Q: The target is a bacterial LexA family protein, with this sequence: MAFGGCVRKMCWPDAYPAATYLVRIRGDSLRDLGILDGDIAVVDRSIEARQGQVVVAVVRGEFTAKVLMFEGGIPVLRAANADYPDIRLQPEEDLEVFGVVTSIVCRGLVAA

The starting nanobody, numbered sequentially along its chain, is: EVQLVESGGGLVQAGGSLRLSCVASGIFSSNTILAWYRQPPGNERDWVATIFGSYIEYADSVKGRFTVSRDNAKNTLYLQMNSLEPEDTATYYCWDITRSIWGQGTLVTVSS

Predicted starting complex, target first:
């Protein structure tokens, strides 16, 4: 059942390969892609991340979900929300791409 | 615990070619972000190339002359350097951005 443009069906990917993870989205930095606070991201660690995809990354010790971009050979993590600045990495800073977000699962509402 | 070891540096005449190798003691995955940097004598490290899955980007100064590639089965990053110029003289470093690990460097000297 969809509410407010979000598909609120629960579809657990337990039948997926071992490289599949569920991650709860916090904040609204991906709002313009329809990814909202509290959504569940399905993350696939087995596939090649490419420029322009939403990834879960570890940067400066923190997990974040952002659009992966490269500018001048340097990774840039870009929000899908104009209120958020790009996360631009210095050449010496580390970045781990944990996995690619392949789908979003909204939590369904249970009728009382 | 992961170490990177560069090799293949040496003395070469202008117009010549060298192939640098960077062997990791750990595993490169498709999500490992890898780069080559170089440090000319008396100068700061300059970016040369980045490779991440199918994404490859080069500094303008080396485009068309240098080719980066990787062999994940051998945990090896390569830099093929053609049409070498004296300005390419530098210590070349491989960098695993994902783990924030640098190699020890290999010296390339290009003589006229």
């Amino acid at each position: 059942m969809a509410f407010g443009g979000c598909v609120r069906k629960m579809c657990w990917p337990d039948a997926y390969p071992a490289a599949t993870y569920l991650v709860r989205i916090r904040g609204d930095s991906l709002r313009d892609l329809g990814i909202l606070d509290g959504d569940i991201a399905v993350v696939d660690r087995s596939i090649e991340a490419r420029q322009g995809q939403v990834v879960v990354a570890v940067v400066r010790g923190e997990f974040t979900a952002k659009v992966l971009m490269f500018e001048g050979g340097i990774p840039v993590l870009r929000a899908a929300n104009a209120d958020y600045p790009d996360i631009r990495l210095q050449p010496e800073e580390d970045l781990e791409v944990f996995g690619v977000v392949t789908s979003i699962v909204c939590r369904g509402l249970v009728a009382a | 615990e992961v170490q990177l070891v560069e090799s293949g540096g040496g003395l070469v005449q202008a117009g010549g070619s060298l192939r640098l190798s960077c062997v990791a003691s750990g595993i490169f995955s498709s999500n490992t972000i890898l780069a080559w940097y170089r440090q000319p004598p008396g100068n700061e490290r300059d970016w040369v190339a980045t490779i991440f899955g199918s994404y490859i980007e080069y500094a303008d100064s080396v485009k068309g002359r240098f080719t980066v590639s990787r062999d994940n089965a051998k945990n090896t990053l390569y830099l093929q350097m053609n049409s070498l110029e004296p300005e390419d003289t530098a210590t070349y470093y491989c960098w695993d951005i994902t783990r924030s690990i640098w190699g020890q460097g290999t010296l390339v000297t290009v003589s006229s």

A: However plausible they look, all the structures and binding effects here are computed predictions rather than measurements.

Q: With the starting design as the template, is the predicted effect of the binder replacement p.Phe52Asn, in CDR2, enhancing, neutral or detrimental?

A: Detrimental. Phe52 rests against the target's Ala49, Leu68, Phe70 and Val97, whereas the mutant has no reliable docked structure. A small polar amide is probably a poor substitute for a large ring on this hydrophobic patch.

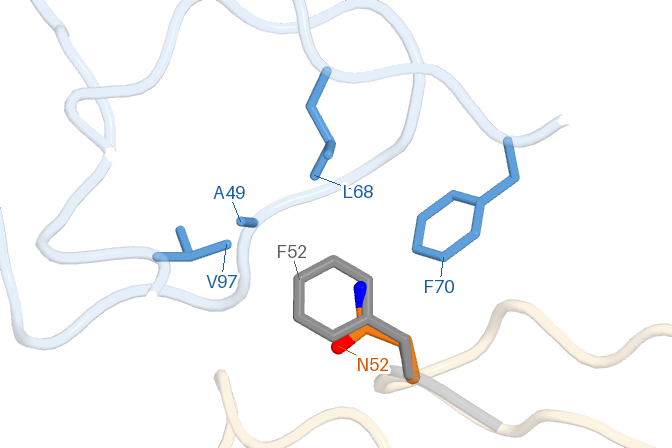
p.Phe52Asn overlaid on the template's pose, with the old side chain gray, the new one orange, and target Ala49, Leu68, Phe70 and Val97 blue. Here and below, any dashes link polar atoms that lie close in one sampled model; only those that persist from model to model count as bonds in the text.

Q: Should p.Ser100Arg, in CDR3, be considered a predicted downgrade from the template?

A: Yes, a downgrade. Ser100 hydrogen-bonds to the target's Glu92 backbone and touches its Asp94. Arginine might seem suited to this acidic loop, but the mutant cannot be placed with confidence, perhaps because the side chain is too large.

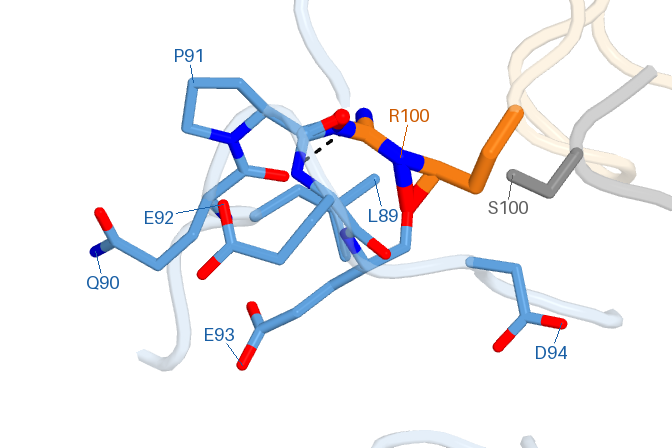
p.Ser100Arg beside target residues Leu89 through Asp94.

Q: Could p.Ser100Ala boost binding?

A: Yes, a boost is predicted, and this mutant becomes the template. Alanine gives up the hydrogen bond but fits against the target's Glu92 and Asp94. The binder also gains hydrogen bonds from Asn31 to the target's Val97 backbone and between the backbones of Thr98 and target Leu95. A compact side chain may let CDR3 settle more snugly.

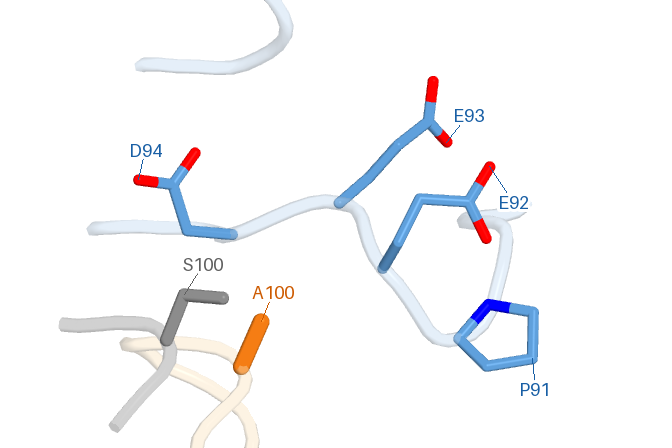
p.Ser100Ala beside target Pro91, Glu92, Glu93 and Asp94.

Q: Should I expect p.Arg99Gly, next door in CDR3, to boost binding?

A: No, expect a steep decline, with no dependable pose. Arg99 only grazes the target's Asp94, so its contacts hardly explain this. It may support the loop's shape or offer a broad attraction to the acidic surface.

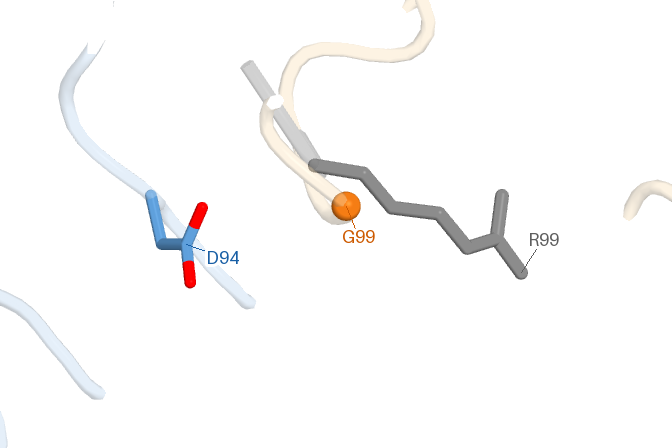
p.Arg99Gly near target Asp94.

Q: How would you classify the predicted effect of p.Ile33Leu, in CDR1?

A: Detrimental. Leucine keeps isoleucine's contacts with the target's Phe70 and Pro75 and adds Leu95. However, both newly gained hydrogen bonds disappear, as does the contact between binder Trp95 and target Ile74. The different branching may nudge neighbouring residues out of position.

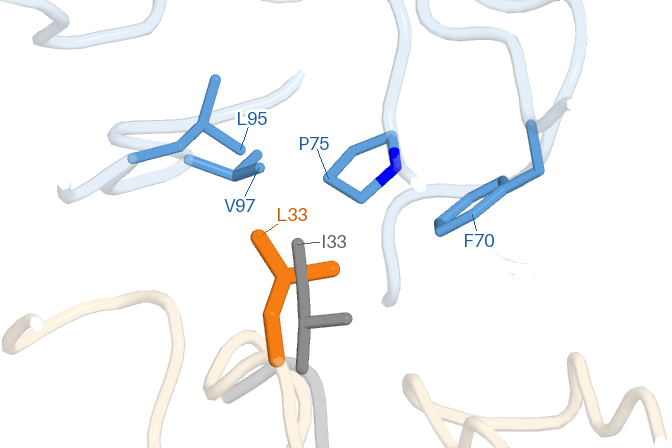
p.Ile33Leu among target Phe70, Pro75, Leu95 and Val97.

Q: Is p.Gly53Asp, in CDR2, a predicted downgrade?

A: Yes, a large one. Gly53 lightly brushes the target's Glu48, and with aspartate no convincing complex emerges. Adding a side chain may crowd or distort the loop, and a negative charge beside Glu48 could compound that.

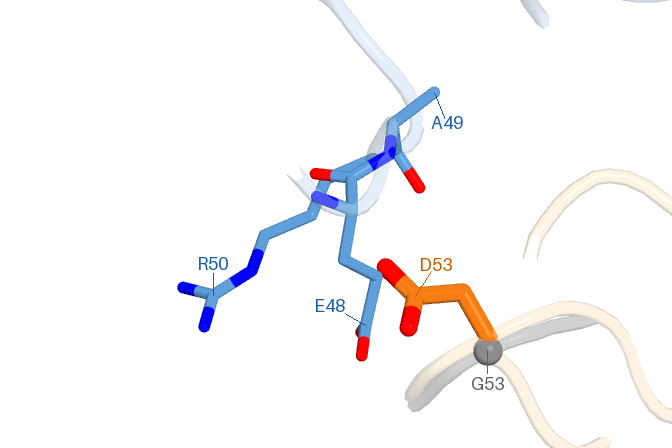
p.Gly53Asp overlaid on the template's pose, near target Glu48, Ala49 and Arg50.

Q: Could p.Ser54Asn, also in CDR2, strengthen binding?

A: No, it is predicted to weaken it greatly. Ser54 hydrogen-bonds to the target's Glu48 through both backbone and side chain. Asparagine can form such bonds too, yet the mutant's placement is uncertain, suggesting that the larger amide fits poorly.

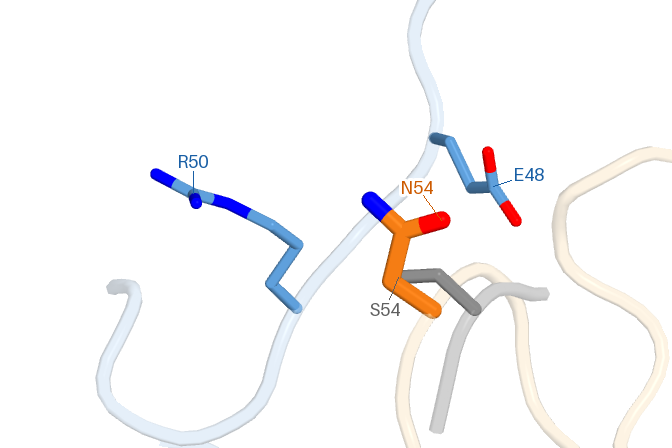
p.Ser54Asn beside target Glu48 and Arg50.

Q: Should I expect a boost from p.Ser54Ala?

A: No, expect essentially no change, so the template keeps serine. Alanine retains the backbone bond to the target's Glu48, while the side-chain bond goes, along with the one from binder Asn31 to target Val97. Small size seems to matter more here than the hydroxyl.

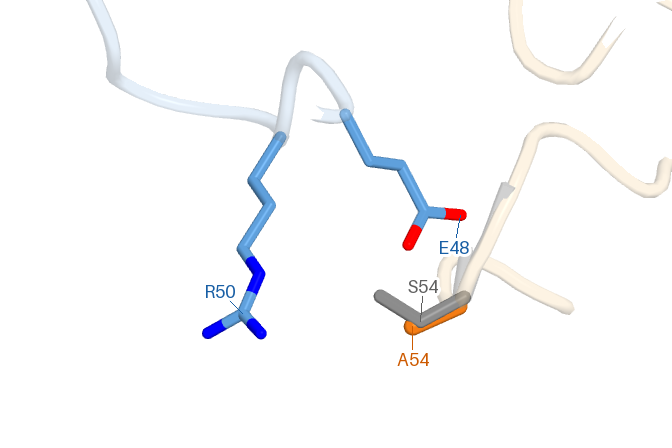
p.Ser54Ala beside target Glu48 and Arg50.

Q: Is p.Tyr55Phe, in CDR2, predicted to be enhancing, neutral or detrimental?

A: Detrimental. Like tyrosine, phenylalanine lies against the target's Phe70. It also reaches Gln51, and binder Thr50 gains contact with Phe70, so lost contacts do not explain the decline. The site may prefer a ring with a polar group.

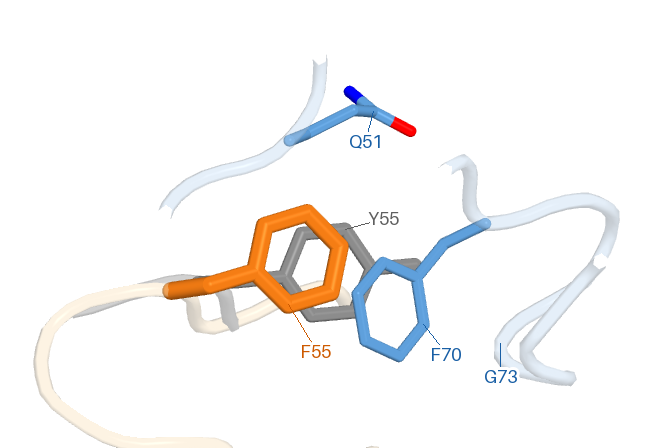
p.Tyr55Phe near target Gln51, Phe70 and Gly73.

Q: Would p.Tyr55Leu count as a downgrade in the predictions?

A: Yes, a severe one. With tyrosine's ring gone from the target's Phe70, the mutant finds no trustworthy binding position. A branched aliphatic side chain may be unable to reproduce that aromatic contact.

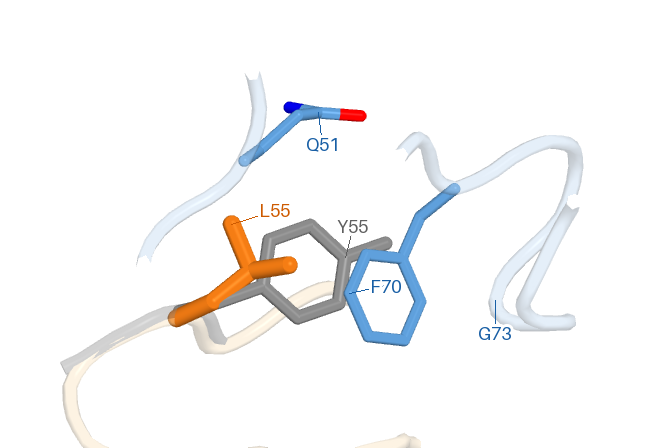
p.Tyr55Leu overlaid on the template's pose, near target Gln51, Phe70 and Gly73.

Q: Could p.Ala100His, back in CDR3, boost binding?

A: No, a sharp drop is predicted. Ala100 sits against the target's Glu92 and Asp94, while the histidine mutant cannot be docked reliably. Together with the arginine result, this suggests there is room only for a small residue.

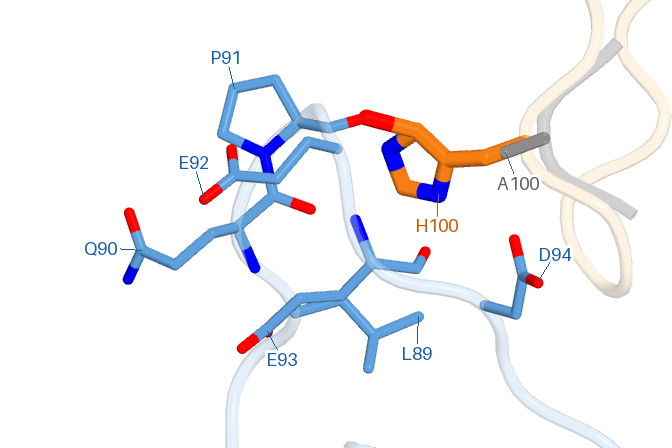
p.Ala100His beside target residues Leu89 through Asp94.

Q: Should I expect p.Ile97Lys, also in CDR3, to help binding?

A: No, expect about the same, and the template stays. Isoleucine touches the target's Pro75. Lysine instead hydrogen-bonds to the backbones of target Gln90 and Glu93, and takes over from binder Thr98 the backbone pairing with Leu95. Binder Asn31 switches from target Val97 to Ala49, Ile33 and Thr98 gain contacts with target Leu95 and Glu96 respectively, and Trp95 leaves target Ile74. The gains and losses apparently cancel.

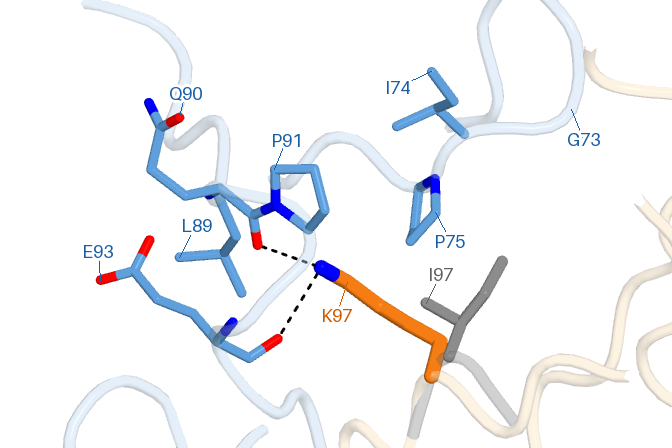
p.Ile97Lys near target Pro75, Gln90, Pro91 and Glu93.

Q: How would you classify the predicted effect of p.Asn31Arg, in CDR1?

A: Enhancing, and this mutant becomes the template. Asparagine's hydrogen bond to the target's Val97 backbone is lost, and arginine ends up near the target's Arg45, a like charge that would normally repel it. These contacts do not explain the improvement.

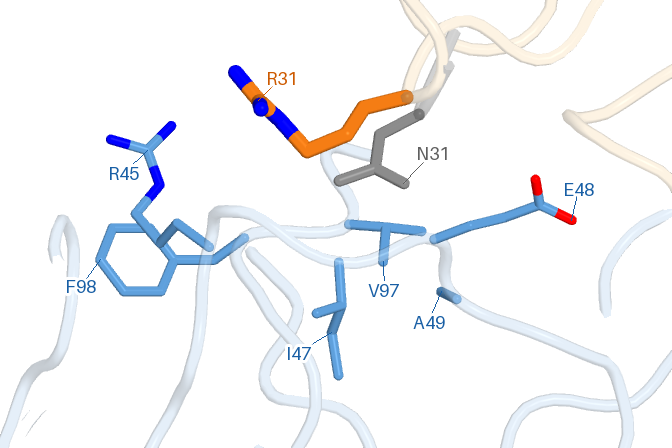
p.Asn31Arg near target Arg45, Glu48, Ala49 and Val97.

Q: Is p.Tyr55Ile a predicted downgrade from this template?

A: Yes, a downgrade. Isoleucine keeps tyrosine's contact with the target's Phe70 and adds Arg50, while binder Thr50 also meets Phe70. But binder Ser54 loses its side-chain bond to target Glu48. Since alanine at 54 tolerates that loss, the missing polar ring is the likelier cause.

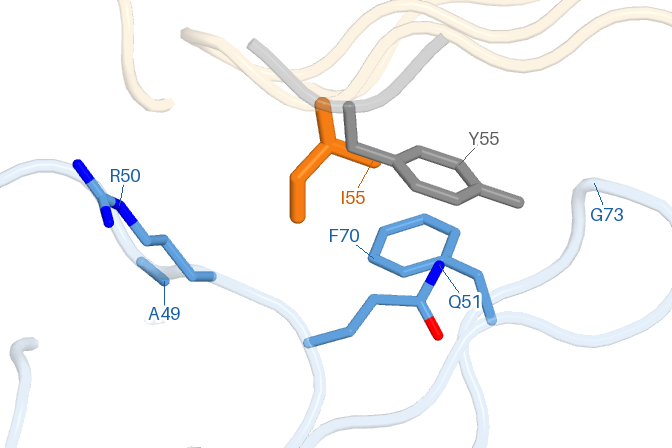
p.Tyr55Ile near target Arg50, Gln51 and Phe70.

Q: Could p.Arg99Tyr improve binding?

A: No, binding is predicted to fall heavily. Tyrosine, like arginine, only skims the target's Asp94, but the backbone bond between binder Thr98 and target Leu95 breaks, and binder Ala100 loses contact with target Glu92. As with glycine, removing arginine may unsettle CDR3 or forfeit a useful charge.

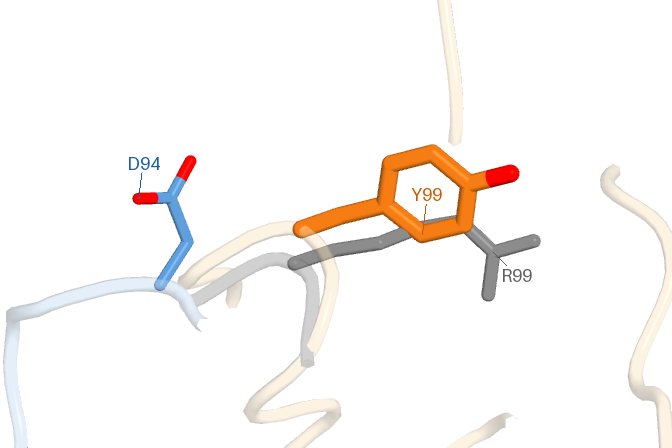
p.Arg99Tyr near target Asp94.

Q: Should I expect a boost from p.Tyr55His?

A: No, expect binding to stay roughly level, so tyrosine remains. Histidine lies against the target's Phe70 just as tyrosine does. Both are aromatic and polar, a combination that phenylalanine, leucine and isoleucine lack, which may explain why it is tolerated.

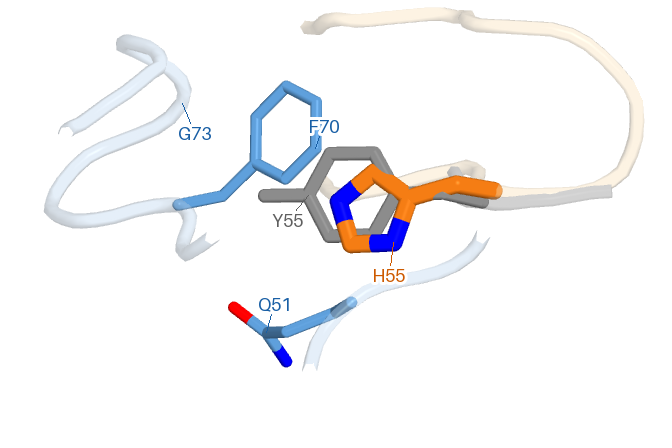
p.Tyr55His near target Gln51, Phe70 and Gly73.

Q: Is p.Gly53Arg predicted to be enhancing, neutral or detrimental?

A: Strongly detrimental. Glycine scarcely meets the target's Glu48, and although arginine could in principle pair with it, no credible pose results. With both charges faring badly, the loop probably needs glycine's size or backbone freedom.

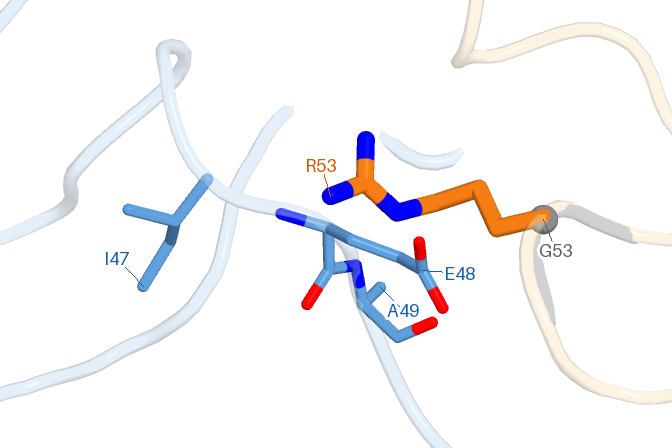
p.Gly53Arg overlaid on the template's pose, near target Ile47, Glu48 and Ala49.

Q: Which design comes out best overall?

A: The one carrying p.Ser100Ala and p.Asn31Arg. It is predicted to be far better than the start, although confidence in its modelled interface is only moderate. Its sequence is: EVQLVESGGGLVQAGGSLRLSCVASGIFSSRTILAWYRQPPGNERDWVATIFGSYIEYADSVKGRFTVSRDNAKNTLYLQMNSLEPEDTATYYCWDITRAIWGQGTLVTVSS

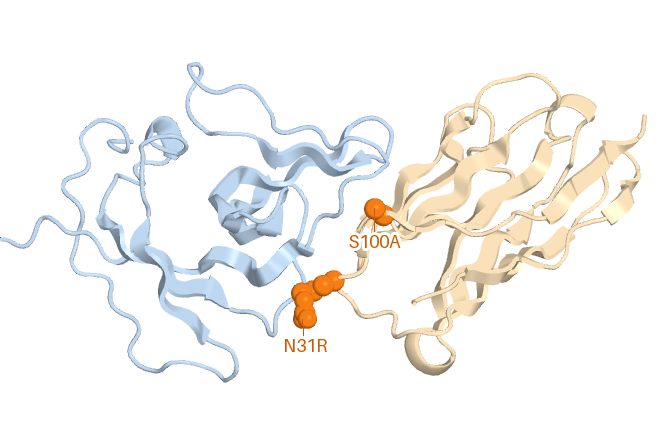
The final complex, with the target pale blue, the binder pale orange and the side chains that differ from the start as orange spheres.

Q: What does this target want from a binder?

A: The predictions favor a large hydrophobic ring at binder position 52, covering the target's Ala49, Leu68, Phe70 and Val97, and a polar aromatic, tyrosine or histidine, at 55 against Phe70. Beside the target's Glu48, they favor glycine at 53 and serine or alanine at 54.

Near the target's Pro75, isoleucine beats leucine at 33, while 97 accepts isoleucine or lysine. CDR3 does best with alanine at 100 against the acidic loop from Glu92 to Asp94, where Thr98 can pair with the target's Leu95 backbone. Arginine is favored at 31 and 99, for reasons the contacts leave unclear. Binder Tyr37, Trp47, Thr50 and Trp95 complete the interface around target Gly72 to Ile74 and Pro91, but their preferences are untested.

The predictions argue against larger side chains at 53, 54 and 100, even when a charge looks complementary, and against purely nonpolar residues at 55 or giving up Phe52 or Arg99.